Student: The target is small ribosomal subunit protein uS8c: MVRVSVLNDALKSMCNAEKIGKRQVMIRPSSKVIIKFLTVMQRHGYISEFEYVDDHRAGKIVVELNGRLNKCGVISPRFDVGVTEIKRWTARLLPSCKFGYIVLTTSAGIMDHEEASRKNVGGKVLGFFY

The starting nanobody is: EVQLVESGGGVVQPGRSLRLSCAASGFTVSRRAVHWVRQAPGKGLEWIGWILIDGDTDYNPSLKSLVTISRDDSTNTLYLQMNSLRAEDTAIYYCARGRGGPTPYGLEYWGKGTLVTVSS

Folding the sequences together gives this model.
Amino acid sequence: MVRVSVLNDALKSMCNAEKIGKRQVMIRPSSKVIIKFLTVMQRHGYISEFEYVDDHRAGKIVVELNGRLNKCGVISPRFDVGVTEIKRWTARLLPSCKFGYIVLTTSAGIMDHEEASRKNVGGKVLGFFY
Amino acid sequence: EVQLVESGGGVVQPGRSLRLSCAASGFTVSRRAVHWVRQAPGKGLEWIGWILIDGDTDYNPSLKSLVTISRDDSTNTLYLQMNSLRAEDTAIYYCARGRGGPTPYGLEYWGKGTLVTVSS
Repeated sequence: MVRVSVLNDALKSMCNAEKIGKRQVMIRPSSKVIIKFLTVMQRHGYISEFEYVDDHRAGKIVVELNGRLNKCGVISPRFDVGVTEIKRWTARLLPSCKFGYIVLTTSAGIMDHEEASRKNVGGKVLGFFY
Repeated sequence: EVQLVESGGGVVQPGRSLRLSCAASGFTVSRRAVHWVRQAPGKGLEWIGWILIDGDTDYNPSLKSLVTISRDDSTNTLYLQMNSLRAEDTAIYYCARGRGGPTPYGLEYWGKGTLVTVSS
């Protein structure tokens, strides 16, 4: 079970590193939820690459930043979001209707709001990035 | 030093299938996202797809039904399976790694490419 505080710390570290112009940030500990969230960010080009590193404990992740990440964060609590409510959430959380992504946890996995709409699935809000 | 070496290209007849390989060194293919990209004669780069560290794949929507990307961690090799080849699939096929999203632009590490020619 992955705690919201672990994901929140990871996303804060990424935002802080991007803000000061670092090219890499280390996230510790790793988790499945963090890896899935990063994968969604990578799919949209907001980070370059990342790599899981086994440190014989909870693991760590090295993320390569590309200067495109303006903000990311966790939404707590994880509100339920139906497919028909996704538009309202994008208007609430994102700076414009065409910029940025909401990340959901659904029965079909962790995905962005556009994929959730395409698959016609709802879920719970994890966070956002833009 | 990161190196990517494509192979398996050649002349094939329309309607046939072909599997390309990309041998990687200097990094582990299961720890990074790796892309396939192609360039037809006289045209720009076309992103084919990628395989992500968790094994998931994404494809260019226009090619999704024709291609499959896989990898073999024991040989550190990436594969591109192409089916029902047509003349417009004639291109140099590259594997690549680096920054950026699902786009051929901004990738830092490229192979030399392997030529696939589809003609009767």

Tutor: All structures and binding effects discussed here are computed predictions, not measurements.

Student: Numbering each chain sequentially, the binder's R99 in CDR3 rests against target S48. Could R to E at position 99 weaken the interaction?

Tutor: Yes, it is predicted to weaken it, so the parent sequence stays. The variant cannot be placed reliably on the target. An acid here may be repelled by the nearby target residues E49 and E64.

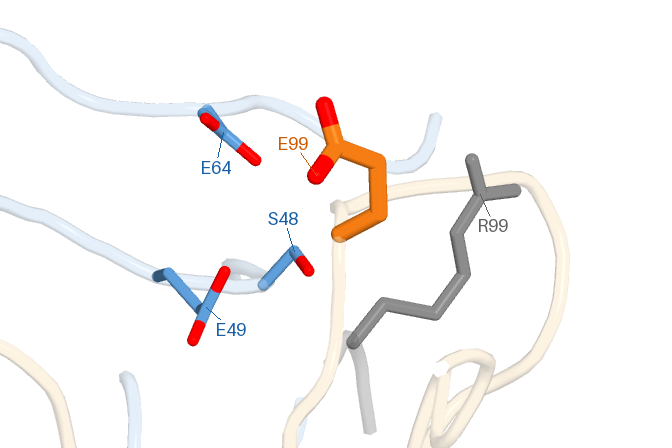
R to E at position 99, overlaid on the parent pose, with the old side chain gray, the new one orange, and target S48, E49 and E64 blue. Throughout, dashed lines are the polar contacts of just the one model drawn; a bond that most other predictions lack is treated as absent in the text.

Student: The binder's D56 in CDR2 forms a salt bridge with target R43. Is the variant with D to L at position 56 predicted to bind better?

Tutor: No, it is predicted to be worse and is dropped. Its binding mode is uncertain. Leucine cannot pair with a charge and may offer nothing in exchange.

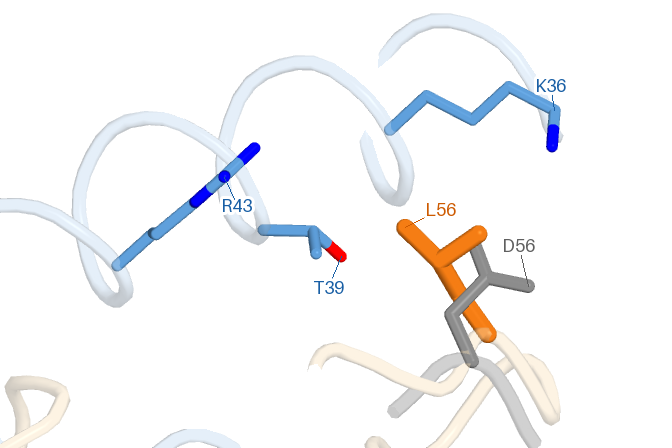
D to L at position 56, with target K36, T39 and R43.

Student: G101 in the binder's CDR3 grazes target Q42, R43 and G45. Is G to I at position 101 bad news for binding?

Tutor: Yes, predicted binding falls, so glycine stays. No dependable arrangement emerges, but a branched side chain might crowd this spot or restrict the loop.

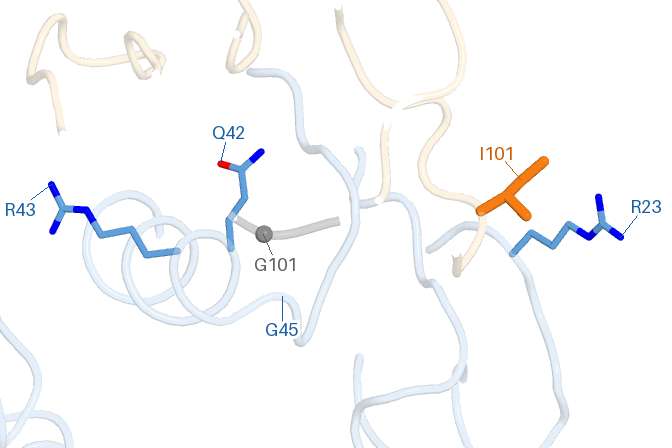
G to I at position 101, overlaid on the parent pose, with target R23, Q42, R43 and G45.

Student: The binder's R31 in CDR1 lies against target E51. Would R to H at position 31 hurt its grip?

Tutor: No, it is predicted to improve it, and this variant becomes the parent sequence. H31 sits against target Y52, and their backbones share a hydrogen bond. Pairing with this target strand seems to outweigh the salt bridges lost between binder R32 and target E64 and between binder R97 and target E49.

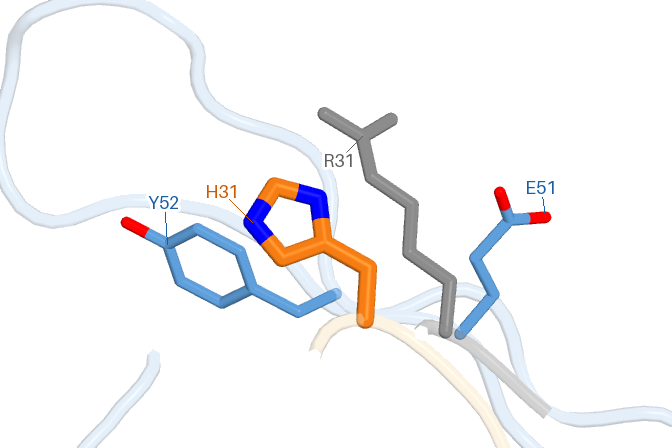
R to H at position 31, with target E51 and Y52.

Student: In this parent sequence, P102 in CDR3 has no lasting contact with the target. Could P to K at position 102 weaken the interaction?

Tutor: Unlikely; it is predicted to strengthen it greatly, and K102 is carried forward with H31. The lysine only brushes target R43, while binder L52 gains contact with that arginine. These contacts do not explain so large a gain; removing proline may let the loop settle better.

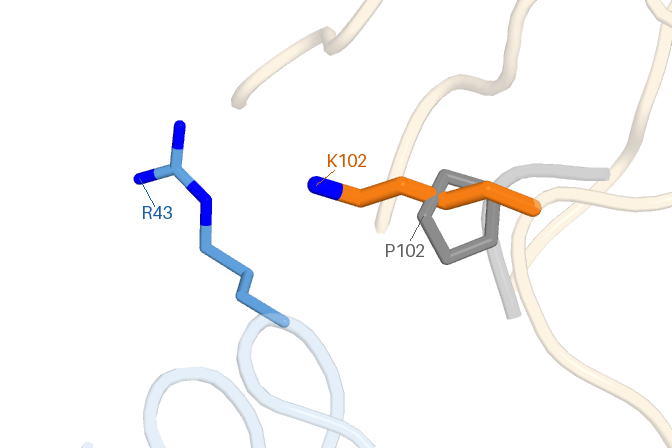
P to K at position 102, with target R43.

Student: The binder's H31 now rests on target Y52 and hydrogen-bonds to its backbone through both backbone and side chain. Is H to M at position 31 predicted to give a better binder?

Tutor: No, it is predicted to be far worse, so histidine stays. Methionine still touches target Y52, but the hydrogen bonds are gone, suggesting that contact alone is not enough.

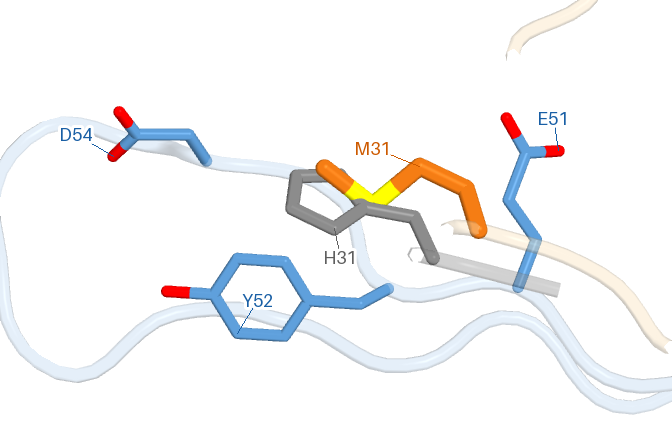
H to M at position 31, with target E51, Y52 and D54.

Student: The backbone of binder G100 in CDR3 hydrogen-bonds to target S48. Is G to L at position 100 bad news?

Tutor: Yes, very bad news for predicted binding, and it is not kept. Leucine lies against target E49, E51 and V62, but the hydrogen bond disappears, the binder shifts, and its D54 loses packing against target K36. The added bulk probably fits only by displacing the binder.

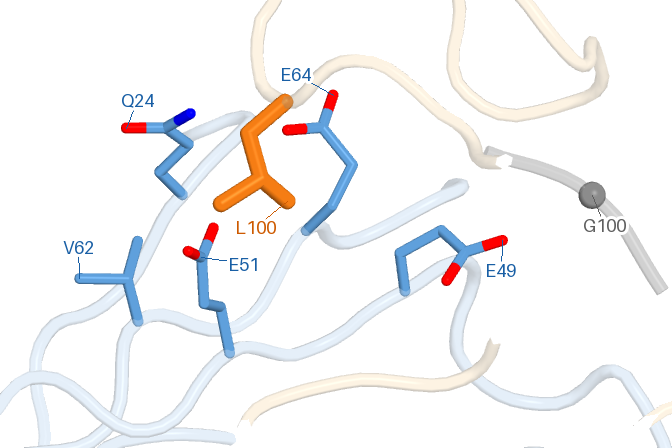
G to L at position 100, with the parent overlaid on the new pose beside target Q24, E49, E51, V62 and E64.

Student: The binder's L52 in CDR2 nestles against T39 and R43 on a target helix. Would L to D at position 52 hurt the grip?

Tutor: Yes, modelled binding is far weaker, so leucine stays. The variant has no trustworthy placement. Although an arginine is near, this spot seems to need nonpolar packing, and partly burying a short, charged side chain is costly.

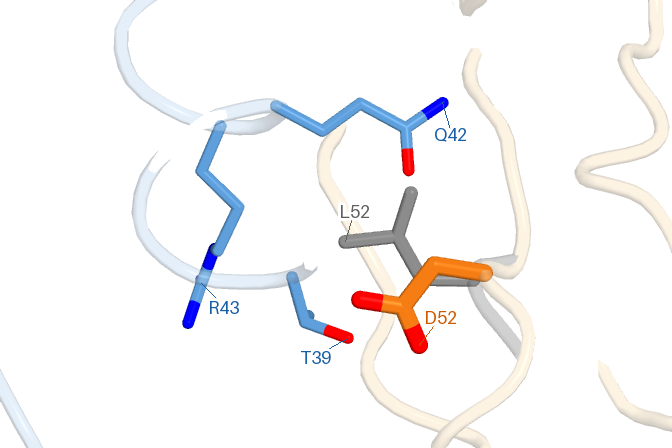
L to D at position 52, overlaid on the parent pose, with target T39, Q42 and R43.

Student: Binder D56 still pairs with target R43. Could D to Y at position 56 weaken the interaction?

Tutor: Unlikely; it is expected to stay similar, and the parent sequence is unchanged. Tyrosine leans on target R43, which loses its salt bridges to binder positions 56 and 58, and binder H31 loses its side-chain hydrogen bond. Meanwhile, target E49 gains packing from binder R32 and a hydrogen bond from the backbone of binder A33. Gains and losses may cancel.

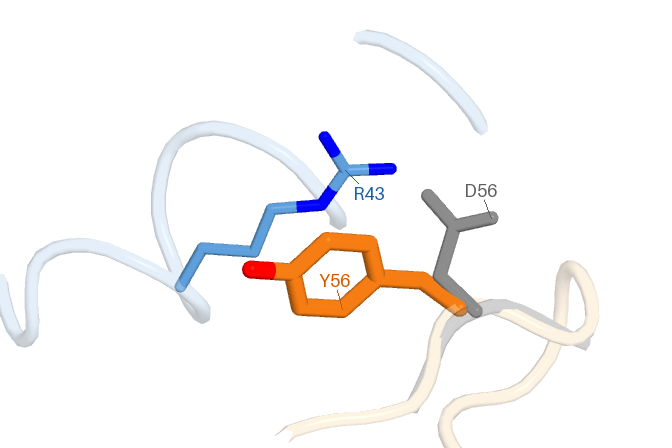
D to Y at position 56, with target R43.

Student: With binder H31 hydrogen-bonded to target Y52, is the variant with H to K at position 31 predicted to be better?

Tutor: No, it is predicted to be far worse and is set aside. Lysine contacts target E51 instead, and binder D54 loses packing against target K36 and T39. New bonds from binder R97 and G98 to target E49 apparently cannot replace the backbone pairing.

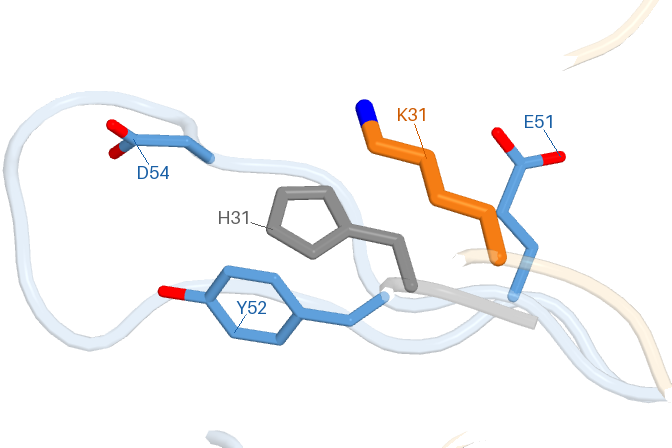
H to K at position 31, with target E51, Y52 and D54.

Student: Starting from that same histidine against target Y52, is H to N at position 31 bad news?

Tutor: Neither good nor bad: predicted binding is about the same, and H31 stays. Asparagine preserves the packing and the backbone-to-backbone bond with target Y52, though not the side-chain bond. That points to backbone pairing as the feature that matters.

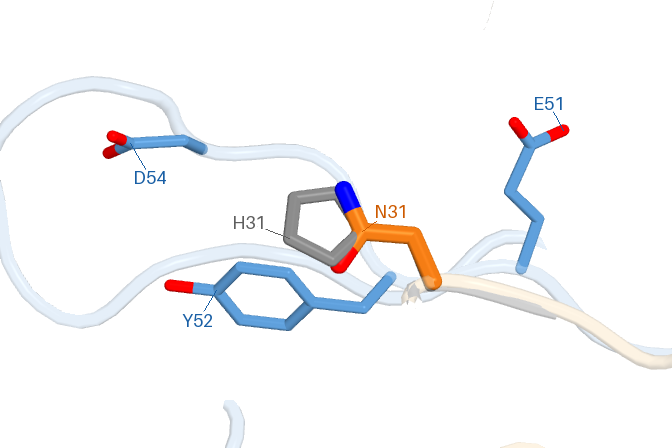
H to N at position 31, with target E51, Y52 and D54.

Student: The binder's R32 in CDR1 forms salt bridges with target E49 and E51 and lies along the latter. Would R to K at position 32 hurt the grip?

Tutor: Yes, it is predicted to weaken it, so arginine stays. Lysine makes the same contacts, so they do not explain the loss. Arginine's broad, flat head may span the glutamates better.

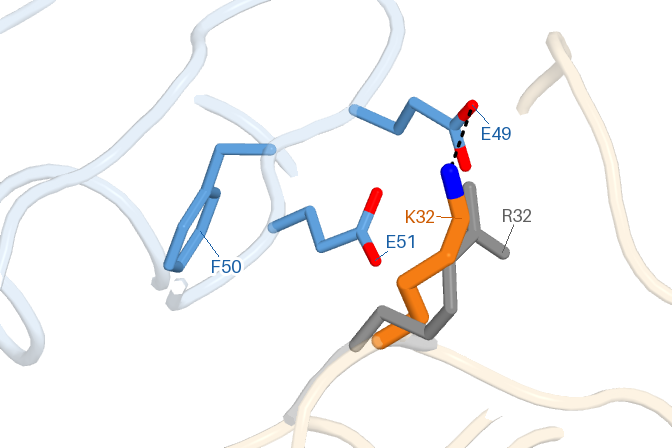
R to K at position 32, with target E49, F50 and E51.

Student: Could H to R at position 31, restoring the starting residue in place of the histidine bonded to target Y52, weaken the interaction?

Tutor: Yes, the predicted loss is large, and the mutation is rejected. Arginine returns to target E51. Binder R97 gains a salt bridge to target E49, and binder G98 hydrogen-bonds to target S48 and E49, but as with lysine, leaving target Y52 seems to cost more.

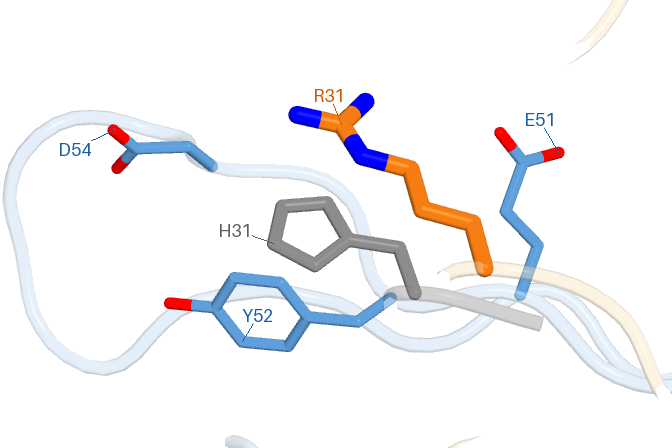
H to R at position 31, with target E51, Y52 and D54.

Student: D to G at position 56 removes the binder side chain that pairs with target R43. Is this variant predicted to be the better binder?

Tutor: Yes, it is predicted to be better, and G56 joins H31 and K102 in the parent sequence. Glycine hardly reaches target R43. Elsewhere, binder R99 gains a hydrogen bond to target S48, and binder D54 loses contact with target T39. Since neither leucine nor tyrosine helps, the benefit may come from glycine's backbone freedom more than from removing the charge.

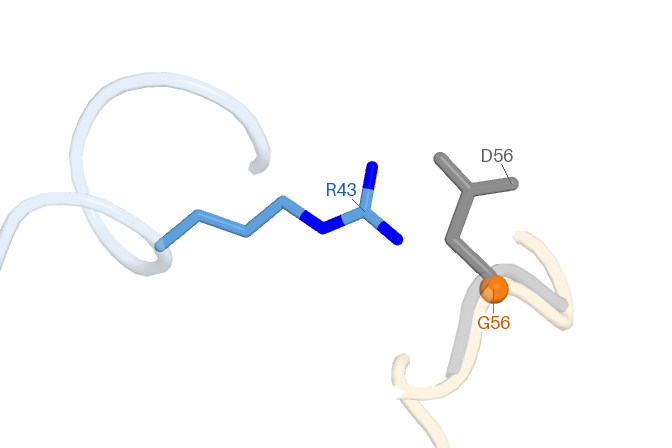
D to G at position 56, with target R43.

Student: In this parent sequence, R32 still bridges target E49 and E51. Is R to K at position 32 bad news here?

Tutor: Yes, predicted binding drops again, and R32 is retained. Lysine keeps the local contacts, but binder R99 loses its hydrogen bonds to target S48 and the backbone of target L65. Arginine's shape may help position the neighbouring CDR3.

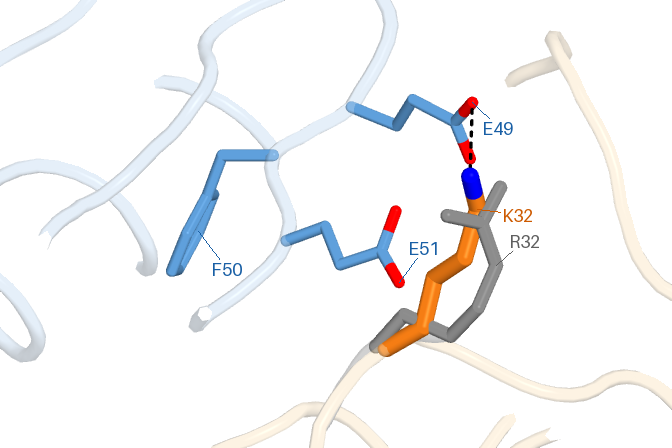
R to K at position 32 in the G56 parent sequence, with target E49, F50 and E51.

Student: The binder's W50 in CDR2 presses against target Q42 and R43. Would W to L at position 50 hurt the grip?

Tutor: Yes, it is expected to weaken it greatly, so tryptophan stays. Leucine makes no consistent target contact. Some contacts form elsewhere, but binder D54 loses its salt bridge with target K36. Leucine is probably too small to reach the helix as the broad ring does.

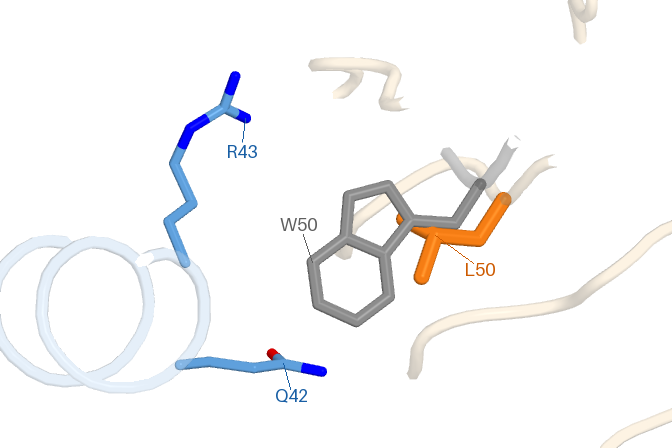
W to L at position 50, with target Q42 and R43.

Student: A33 in the binder's CDR1 just skims target Q42. Could A to L at position 33 weaken the interaction?

Tutor: Yes, computed binding is far weaker, and alanine remains. Leucine makes only glancing contact with target Q42 and E49. Despite some new CDR2 contacts, binder W50 comes off target Q42 and binder I53 off target I35, suggesting that the extra bulk disturbs its neighbours.

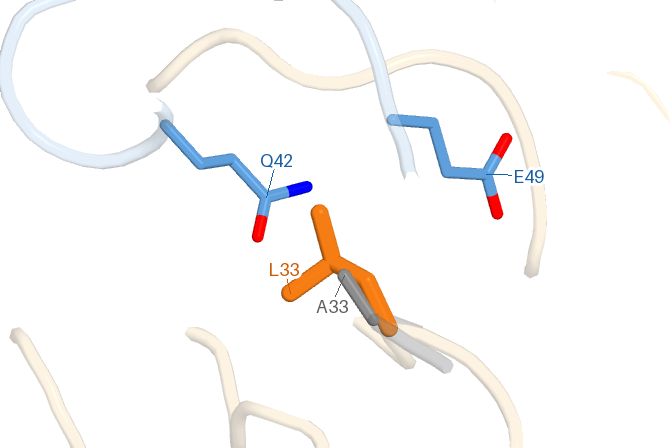
A to L at position 33, with target Q42 and E49.

Student: The binder's I53 in CDR2 tucks against target I35 and F50. Is the variant with I to Y at position 53 predicted to be better?

Tutor: No, it is predicted to be far worse, so isoleucine stays. Tyrosine keeps those contacts and adds target Y52, but binder D54 loses its salt bridge to target K36, and binder R99 its hydrogen bond to target S48. The larger ring may nudge these polar partners out of alignment.

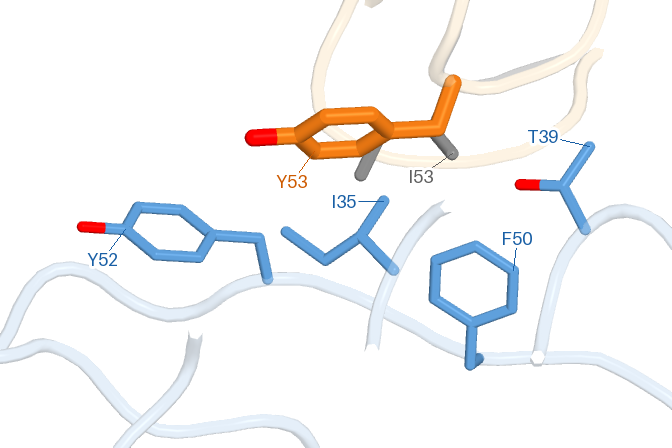
I to Y at position 53, with target I35, T39, F50 and Y52.

Student: Which variant ranks best overall?

Tutor: The one combining R to H at position 31, D to G at position 56 and P to K at position 102. It is predicted to bind far better than the start, with a confidently modelled interface: EVQLVESGGGVVQPGRSLRLSCAASGFTVSHRAVHWVRQAPGKGLEWIGWILIDGGTDYNPSLKSLVTISRDDSTNTLYLQMNSLRAEDTAIYYCARGRGGKTPYGLEYWGKGTLVTVSS

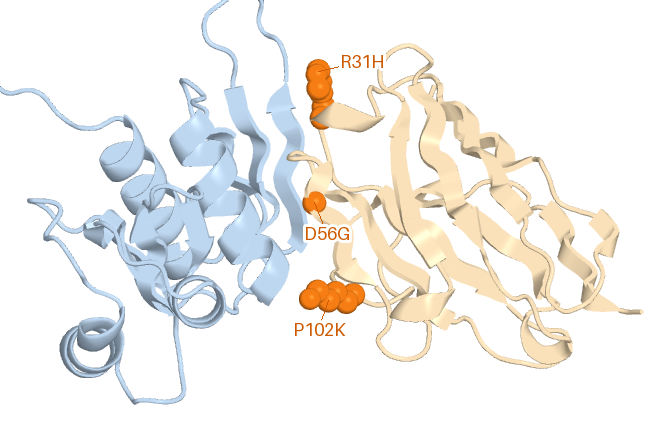
The whole final complex, with the target pale blue, the binder pale orange, and the mutations at positions 31, 56 and 102 as orange spheres.

Student: What does this target want from a binder?

Tutor: Along the target strand, the predictions favor histidine or asparagine at binder position 31, pairing backbones with target Y52, and arginine at 32, bridging target E49 and E51.

Against the helix, they favor a fitted nonpolar patch: binder W50 on target Q42 and R43, binder L52 on target T39 and R43, and binder I53 on target I35 and the strand's F50. Around it, binder D54 and D58 pair with target K36 and R43, though no variant tests those acids directly. Binder R99 adds a salt bridge to target E64 and hydrogen bonds to target S48 and L65, despite the like charge of target R23 nearby.

Elsewhere in the binder, they favor alanine at 33, glycine at 56, 100 and 101, and lysine over proline at 102. They disfavor long, flexible side chains at 31, lysine at 32, acids at 52 or 99, a smaller residue at 50, and added bulk at 33, 53, 100 or 101, even where that bulk makes new contacts.